A binder for this site on the AsmA-like C-terminal domain-containing protein from Actinomycetota faces a problem of mixed chemistry. It has to cover hydrophobic side chains spread over helix, strand and loop, while accommodating polar groups that are costly to strip of water. All structures and outcomes here are computed, and none has been checked by experiment.

Target sequence: MTAGRWEINAVDGADVRLRSGRVGLMSVNVSAPVASGLLHISAHEITLTLNLALDQLKTGNFLLQSAARSIVTRNKAHTLVYSGKGPLGETWWVSGVAQAGSIEVELGLTITPVASGASLMGEIEIVGSANMGTVHLPIPGMGTIDDFSFDVDAKLPLQASSG

Starting binder, a 73-residue minibinder with two helices: NKKKEAIDLLAFFPYLAMQAMEYQKKIDYVLKNADEGEKAKQIEKIRKDFEDFALKQSDKVMAYFKKQEDKDN

The predicted pose of the binder on its target:
Amino acid sequence: MTAGRWEINAVDGADVRLRSGRVGLMSVNVSAPVASGLLHISAHEITLTLNLALDQLKTGNFLLQSAARSIVTRNKAHTLVYSGKGPLGETWWVSGVAQAGSIEVELGLTITPVASGASLMGEIEIVGSANMGTVHLPIPGMGTIDDFSFDVDAKLPLQASSG
Amino acid sequence: NKKKEAIDLLAFFPYLAMQAMEYQKKIDYVLKNADEGEKAKQIEKIRKDFEDFALKQSDKVMAYFKKQEDKDN
């Protein structure tokens, strides 16, 4: 992919997936569609902006999905905005912040361009992970959660911006 | 600190997933035992009950972290 602006639009299959580490016997897989995004490649810098529709998240469990959508809506966290940047080099790595409502999480992402046969079309693969350490929930009967982590991944189609 | 609160809140959803399994047992019972004309209504009641439980738990967790933030200041 060449320098310039590359847009990510709301299309089928343009989802970001998040998978939590195990809590007891459970891990949670969530996906959220990309409402919009921008990858900007300049001579010295790469920036990535993503807007995810958390009120349209999917979990594969009917009860959890319904409740999670209600929780994000109640907390004004229905849109997640990620903004990250990093130097342009052999490895495309951005450091940034994901924000939804009052929640902010620092998150680094590795971006891998995927070969495309079309000059105005592209695809990127995004991978990231974070280890949150030990977590204690103020819920009776819950202990601490050791080594809590999550992984992020996406495969996103891109279109060069008109100019 | 917002990073710590975000970490603790992210673990809340696996907890909800475990609780959803208990409510799923109620749905399974309805699917096996209720009259066909009543299944959808009873399942919707269970879904609403779980949603109400989840929202209440979310409110408690958010309030707890708010209090911890105030104490640390």

Each design is built on the best design so far, initially the starting binder, and compared with it. Replacements always refer to the binder and carry forward only where stated.

## Design 1: positions 16 and 55

Leu16Val/Leu55Gln changes a leucine in each helix. Leu16 grazes target Leu64 and Ile71, while Leu55 rests against Ser70, Ile71 and Arg74 on the target's helix.

The modelled interface deteriorates. Gln55 hydrogen-bonds to target Ser70 and Arg74, but binder Glu51 loses its bond to Ser70. Val16 meets target Leu64. The new hydrogen bonds may not repay the loss of a hydrophobic side chain, though valine's low helix propensity could also contribute.

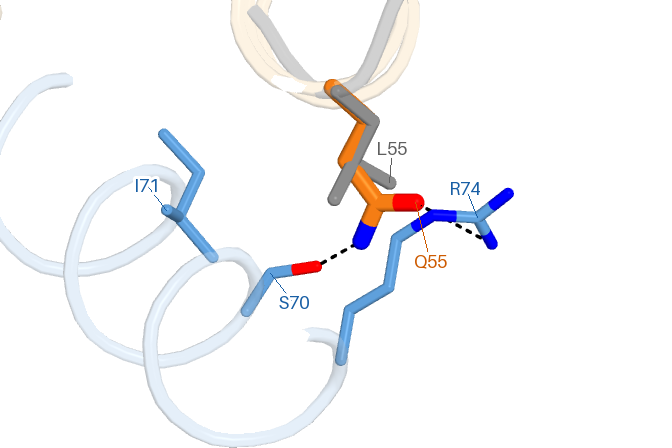
Leu55Gln beside target Ser70, Ile71 and Arg74, with the old side chain gray, the new one orange and target residues blue. Each close-up shows one of several predicted models, with close polar atoms joined by dashes; the text goes by what most predictions agree on, which may be fewer bonds.

## Design 2: positions 15, 50 and 54

In Tyr15Ala/Phe50Tyr/Ala54Leu, the original tyrosine contacts target loop residues Ile139 and Met142. Phe50 lies on target Leu63 and Ala67, and Ala54 just reaches Ala67 and Ile71.

This set is expected to hurt greatly. The binder can no longer be placed reliably, so there are no new contacts to interpret. Lost loop packing and crowding at position 54 are both plausible causes.

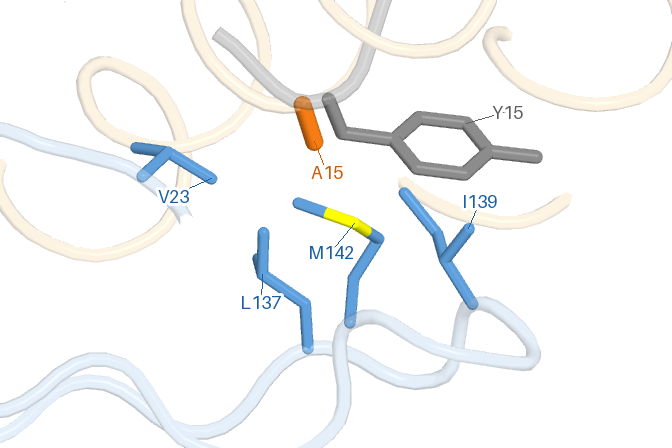
Tyr15Ala with target Val23, Leu137, Ile139 and Met142.

## Design 3: positions 16, 23 and 55

Leu16Ile/Tyr23Val/Leu55Asp changes the same two leucines facing the target's helix, plus a tyrosine that brushes target Leu63.

The modelled interface deteriorates sharply. Ile16 stays in marginal contact, Val23 meets target Leu63, and Asp55 takes over the hydrogen bond to target Ser70 from binder Glu51. Aspartate forms no salt bridge with target Arg74, so partly burying its charge may be costly. All three new residues also suit helices less well than those they replace.

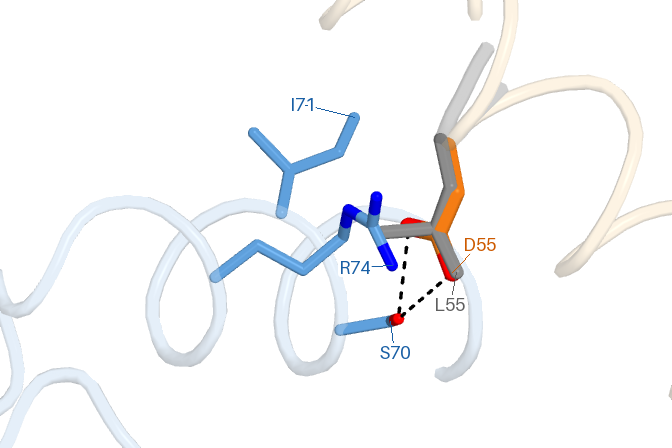
Leu55Asp with target Ser70, Ile71 and Arg74.

## Design 4: positions 2 and 54

Lys2Asn/Ala54Phe replaces a lysine with no lasting target contact and the alanine close to target Ala67 and Ile71.

The pair is expected to hurt badly, and no dependable bound arrangement emerges. Both designs that enlarge Ala54 end this way, suggesting little room against the target's helix, although neither tests that replacement alone.

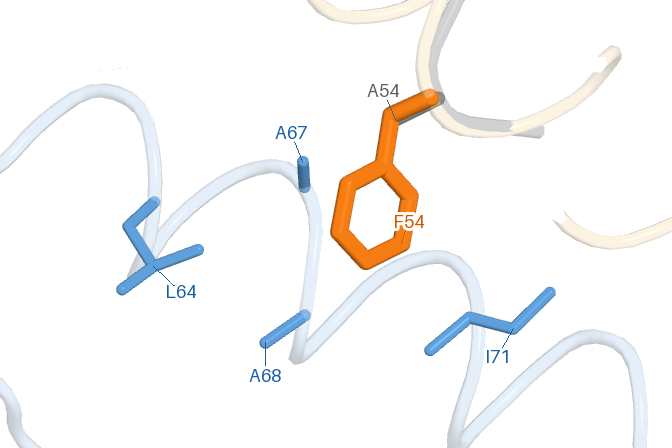
Ala54Phe with target Leu64, Ala67, Ala68 and Ile71.

## Design 5: positions 2 and 10

Lys2Ala/Leu10Val shortens that same free lysine and a leucine lying against target strand residues Phe148 and Phe150.

The modelled interface holds steady. Val10 keeps target Phe148 but loses Phe150, and Ala2 touches target Glu104. Either the lost contact matters little or small gains elsewhere offset it.

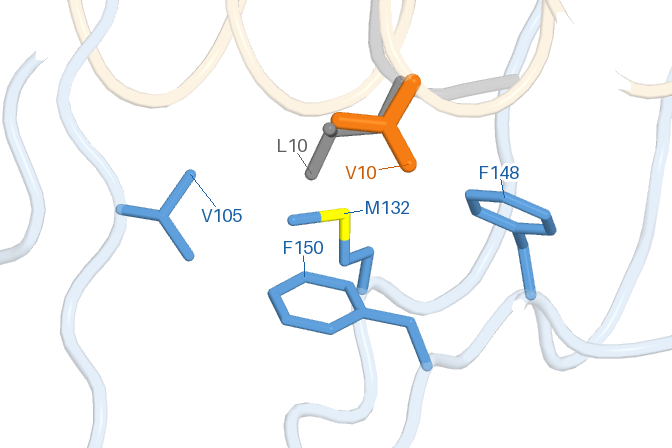
Leu10Val with target Val105, Met132, Phe148 and Phe150.

## Design 6: position 6

Ala6Ser adds a hydroxyl to a residue that skims target Ile103, Glu104 and Val105.

Little change is expected. Ser6 sits against target Ile103 and hydrogen-bonds to the backbone of Ser102 and Glu104. These bonds may simply replace ones that both partners otherwise make with water.

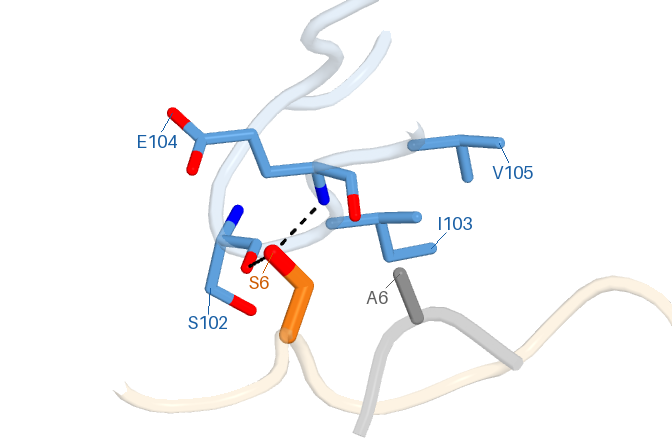
Ala6Ser with target Ser102, Ile103, Glu104 and Val105.

## Design 7: positions 15 and 17

Tyr15Met/Ala17Thr alters the tyrosine on target Ile139 and Met142 and an alanine lightly touching target Met26, Val28 and Leu64.

Together they are expected to hurt. Met15 retains both loop partners and Thr17 meets target Met26, so the contacts do not explain the decline. A flexible methionine may substitute poorly for a broad ring, or the branched threonine may strain the helix.

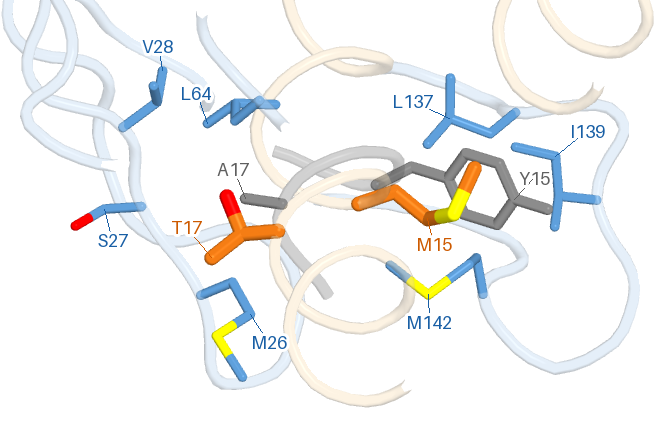
Tyr15Met/Ala17Thr with target Met26, Val28, Leu64, Ile139 and Met142.

## Design 8: positions 10, 14 and 55

Leu10Ile/Pro14Val/Leu55Ile involves three target patches: Phe148 and Phe150 under binder Leu10, Val23 and Val28 under binder Pro14, and Ser70, Ile71 and Arg74 under binder Leu55.

The prediction is essentially unchanged. Ile10 keeps both aromatic partners, Val14 adds target Ile145, and Ile55 retains only target Arg74. Since isoleucine also gives up target Ile71, nonpolar character at position 55 may matter more than that particular contact.

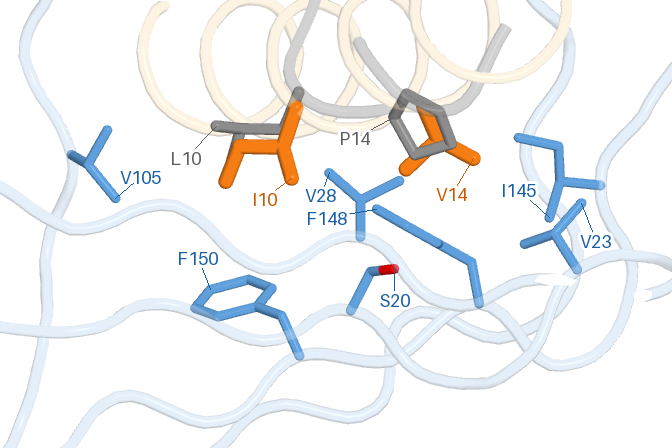
Leu10Ile/Pro14Val with target Val23, Val28, Ile145, Phe148 and Phe150.

## Design 9: positions 8, 23 and 47

Before Asp8Leu/Tyr23Ile/Arg47Lys, the aspartate contacts target Val135 and the tyrosine grazes target Leu63. The arginine lies along target Phe62, Leu63 and Ser66, hydrogen-bonding to the serine.

Here the modelled interface deteriorates. Leu8 reaches target Leu137 and Ile23 meets Leu63, but Lys47 keeps only target Leu63. Losing the reach and hydrogen bonding of arginine's flat guanidinium group is a likely cause, though the loss of Tyr23 cannot be excluded.

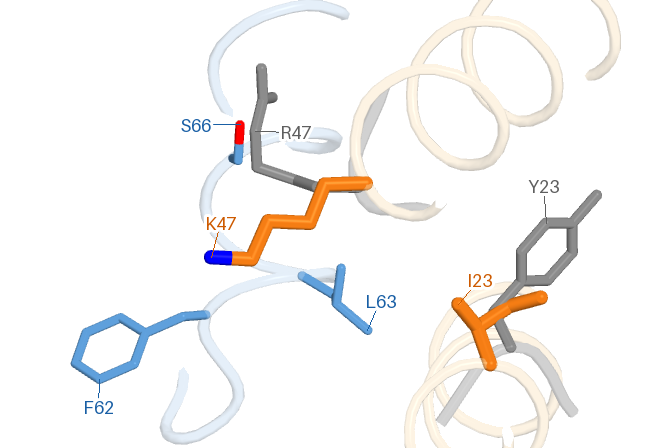
Tyr23Ile/Arg47Lys with target Phe62, Leu63 and Ser66.

## Design 10: position 27

Ile27Val removes one carbon from a side chain resting on target Leu63.

The replacement is expected to help, and it carries forward in the best design so far. Val27 now contacts target Phe62, as does binder Ile43. Binder Ala20 meets target Leu64, and binder Gln24 hydrogen-bonds to target Asn61. The smaller side chain probably lets its neighbours settle closer to the target.

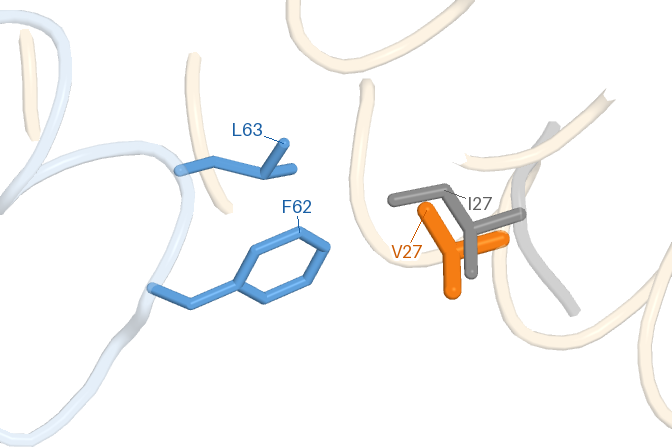
Ile27Val with target Phe62 and Leu63.

## Design 11: position 61

Val61Met lengthens a side chain touching target loop residue Ile139.

The modelled interface neither improves nor deteriorates. Met61 keeps the same partner, and changes elsewhere appear to cancel: for example, binder Tyr15 gains target Leu137, while binder Lys3 loses a salt bridge to target Glu106.

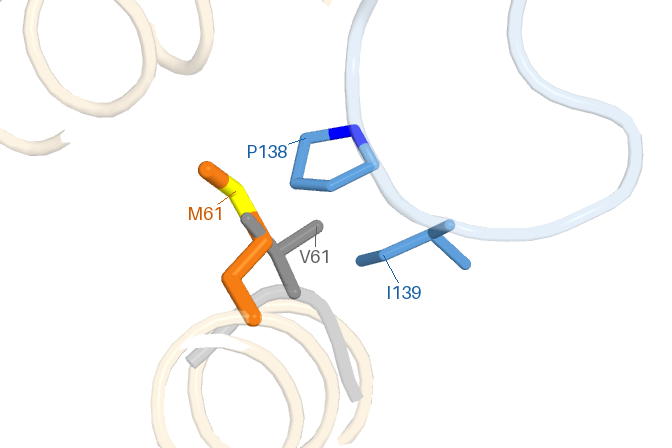
Val61Met with target Pro138 and Ile139.

## Design 12: positions 6, 13 and 51

Ala6Leu/Phe13Ala/Glu51Gln replaces an alanine now on target Ile103, a ring on target Ala68 and Ile71, and a glutamate hydrogen-bonded to target Ser70.

The expected effect is neutral. Leu6 reaches target Val105, and Gln51 bonds to target Ser66 and Ser70, so a charge seems unnecessary there. Ala13 only brushes target Val28, suggesting that the ring is dispensable or its loss compensated.

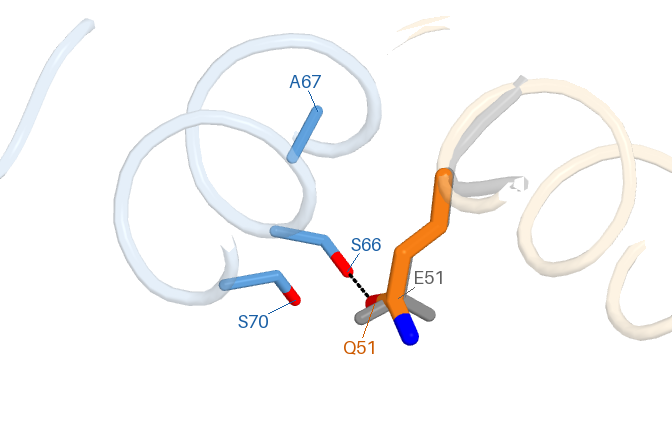
Glu51Gln with target Ser66, Ala67 and Ser70.

## Design 13: positions 4, 7 and 13

Lys4Tyr/Ile7Phe/Phe13Val changes a lysine hydrogen-bonded to the backbone of target Thr134, an isoleucine on target Met132, and again the ring on target Ala68 and Ile71.

The modelled interface stays about level. Tyr4 has no stable partner, Phe7 spreads across target Val105, Glu106 and Met132, and Val13 contacts target Val28. Wider packing may balance the lost interactions.

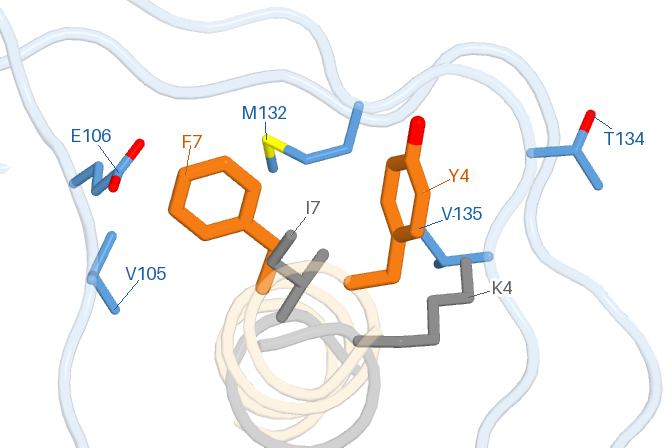
Lys4Tyr/Ile7Phe with target Val105, Glu106, Met132 and Thr134.

## Design 14: positions 6, 7 and 9

Ala6Ser/Ile7Thr/Leu9Gln makes three first-helix positions polar. Ala6 touches target Ile103 and Ile7 touches target Met132, while Leu9 has no persistent partner in the best design so far.

The modelled interface improves, and all three replacements carry forward. Ser6 hydrogen-bonds to the backbone of target Glu104, and Thr7 contacts target Met132 and Val135. Gln9 bonds to target Ser102 while lying against Ile103, and binder Ser58 gains a bond to target Asn75. Polar side chains plausibly suit the available hydrogen-bonding groups at the start of this strand.

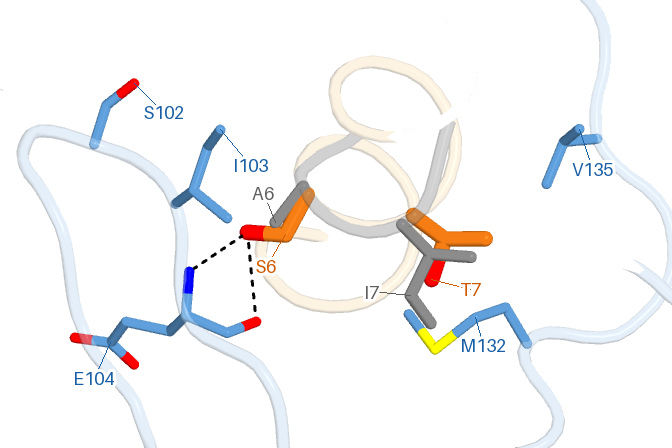
Ala6Ser/Ile7Thr with target Ser102, Ile103, Glu104, Met132 and Val135.

## Design 15: position 7

Thr7Ile restores isoleucine where threonine contacts target Met132 and Val135.

No appreciable change is expected, and Thr7 stays. Isoleucine touches the same partners, so the hydroxyl seems unimportant. Because Ala6Ser alone is neutral in the starting binder, the previous gain probably comes from Gln9, perhaps together with Ser6.

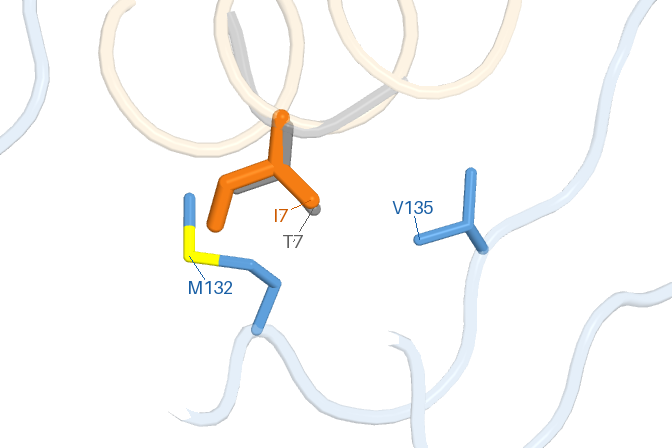
Thr7Ile with target Met132 and Val135.

## Design 16: positions 8 and 61

Asp8Leu/Val61Leu approaches one target loop from both binder helices. Asp8 now only skims target Thr134 through Leu137, and Val61 rests on target Ile139.

This pair is expected to help and joins the best design so far. Leu8 covers target Leu137 and Pro138, and Leu61 also meets Pro138. Leucines probably match this nonpolar loop better, though neither is tested alone. Asp8Leu also occurs in design 9, whose decline therefore more likely stems from its other replacements.

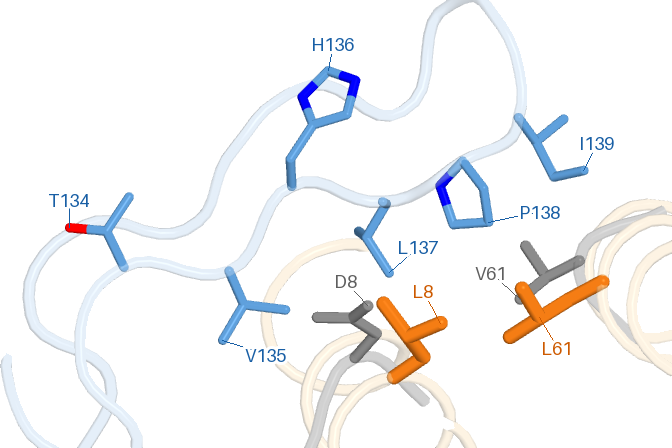
Asp8Leu/Val61Leu with the target loop from Thr134 to Ile139.

## Design 17: positions 43, 50 and 61

Ile43Phe/Phe50Tyr/Leu61Arg changes the second helix, where the isoleucine touches target Phe62, the phenylalanine target Leu63 and Ala67, and the leucine target Pro138.

The modelled interface deteriorates. Phe43 adds target Leu63, Tyr50 keeps its partners, and Arg61 shifts to target Ile139, while binder Leu10 loses target Val105 and Met132. A charge or hydroxyl against nonpolar surface may be responsible, as may extra bulk at position 43.

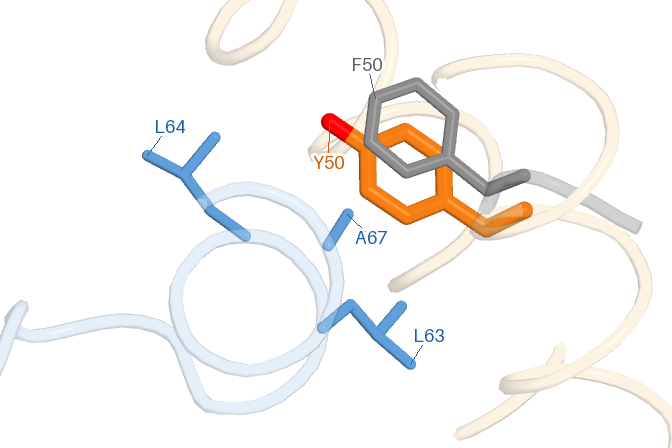
Phe50Tyr with target Leu63, Leu64 and Ala67.

## What the target asks of a binder

Design 16 is the best overall. It carries Ala6Ser/Ile7Thr/Asp8Leu/Leu9Gln/Ile27Val/Val61Leu, and its confidently modelled interface ranks far above that of the starting binder.

Its sequence: NKKKESTLQLAFFPYLAMQAMEYQKKVDYVLKNADEGEKAKQIEKIRKDFEDFALKQSDKLMAYFKKQEDKDN

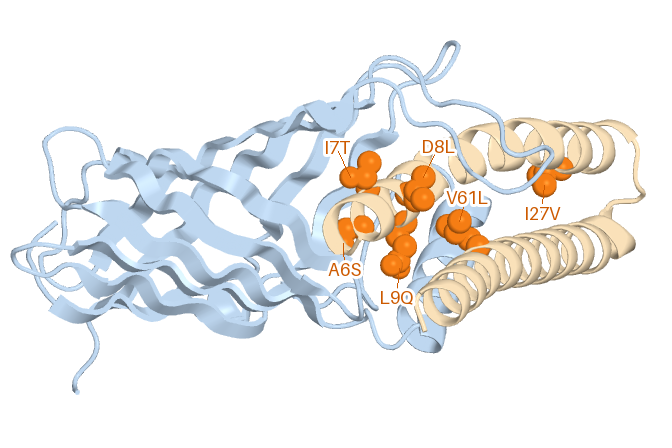
The final complex, with the target pale blue, the binder pale orange and side chains that differ from the start as orange spheres.

The predictions favor a hydrophobic centre on the first helix, with an aliphatic residue at position 10 against target Phe148 and Tyr15 against the loop around target Met142. They favor leucines at 8 and 61 around target Pro138, and valine over isoleucine at 27 beside target Phe62. Along the target's helix, they support keeping binder Arg47, Phe50, a small Ala54 and a nonpolar residue at 55.

Polar groups are favored where they have partners: Ser6 and Gln9 near target Ser102 to Glu104, and glutamate or glutamine at 51 near target Ser70. Binder positions 7 and 13 appear tolerant. The features to avoid, all inferred from combined replacements, are bulk at 54, polar residues at 55, loss of the ring at 15, lysine at 47, and possibly a hydroxyl at 50 or a charge at 61.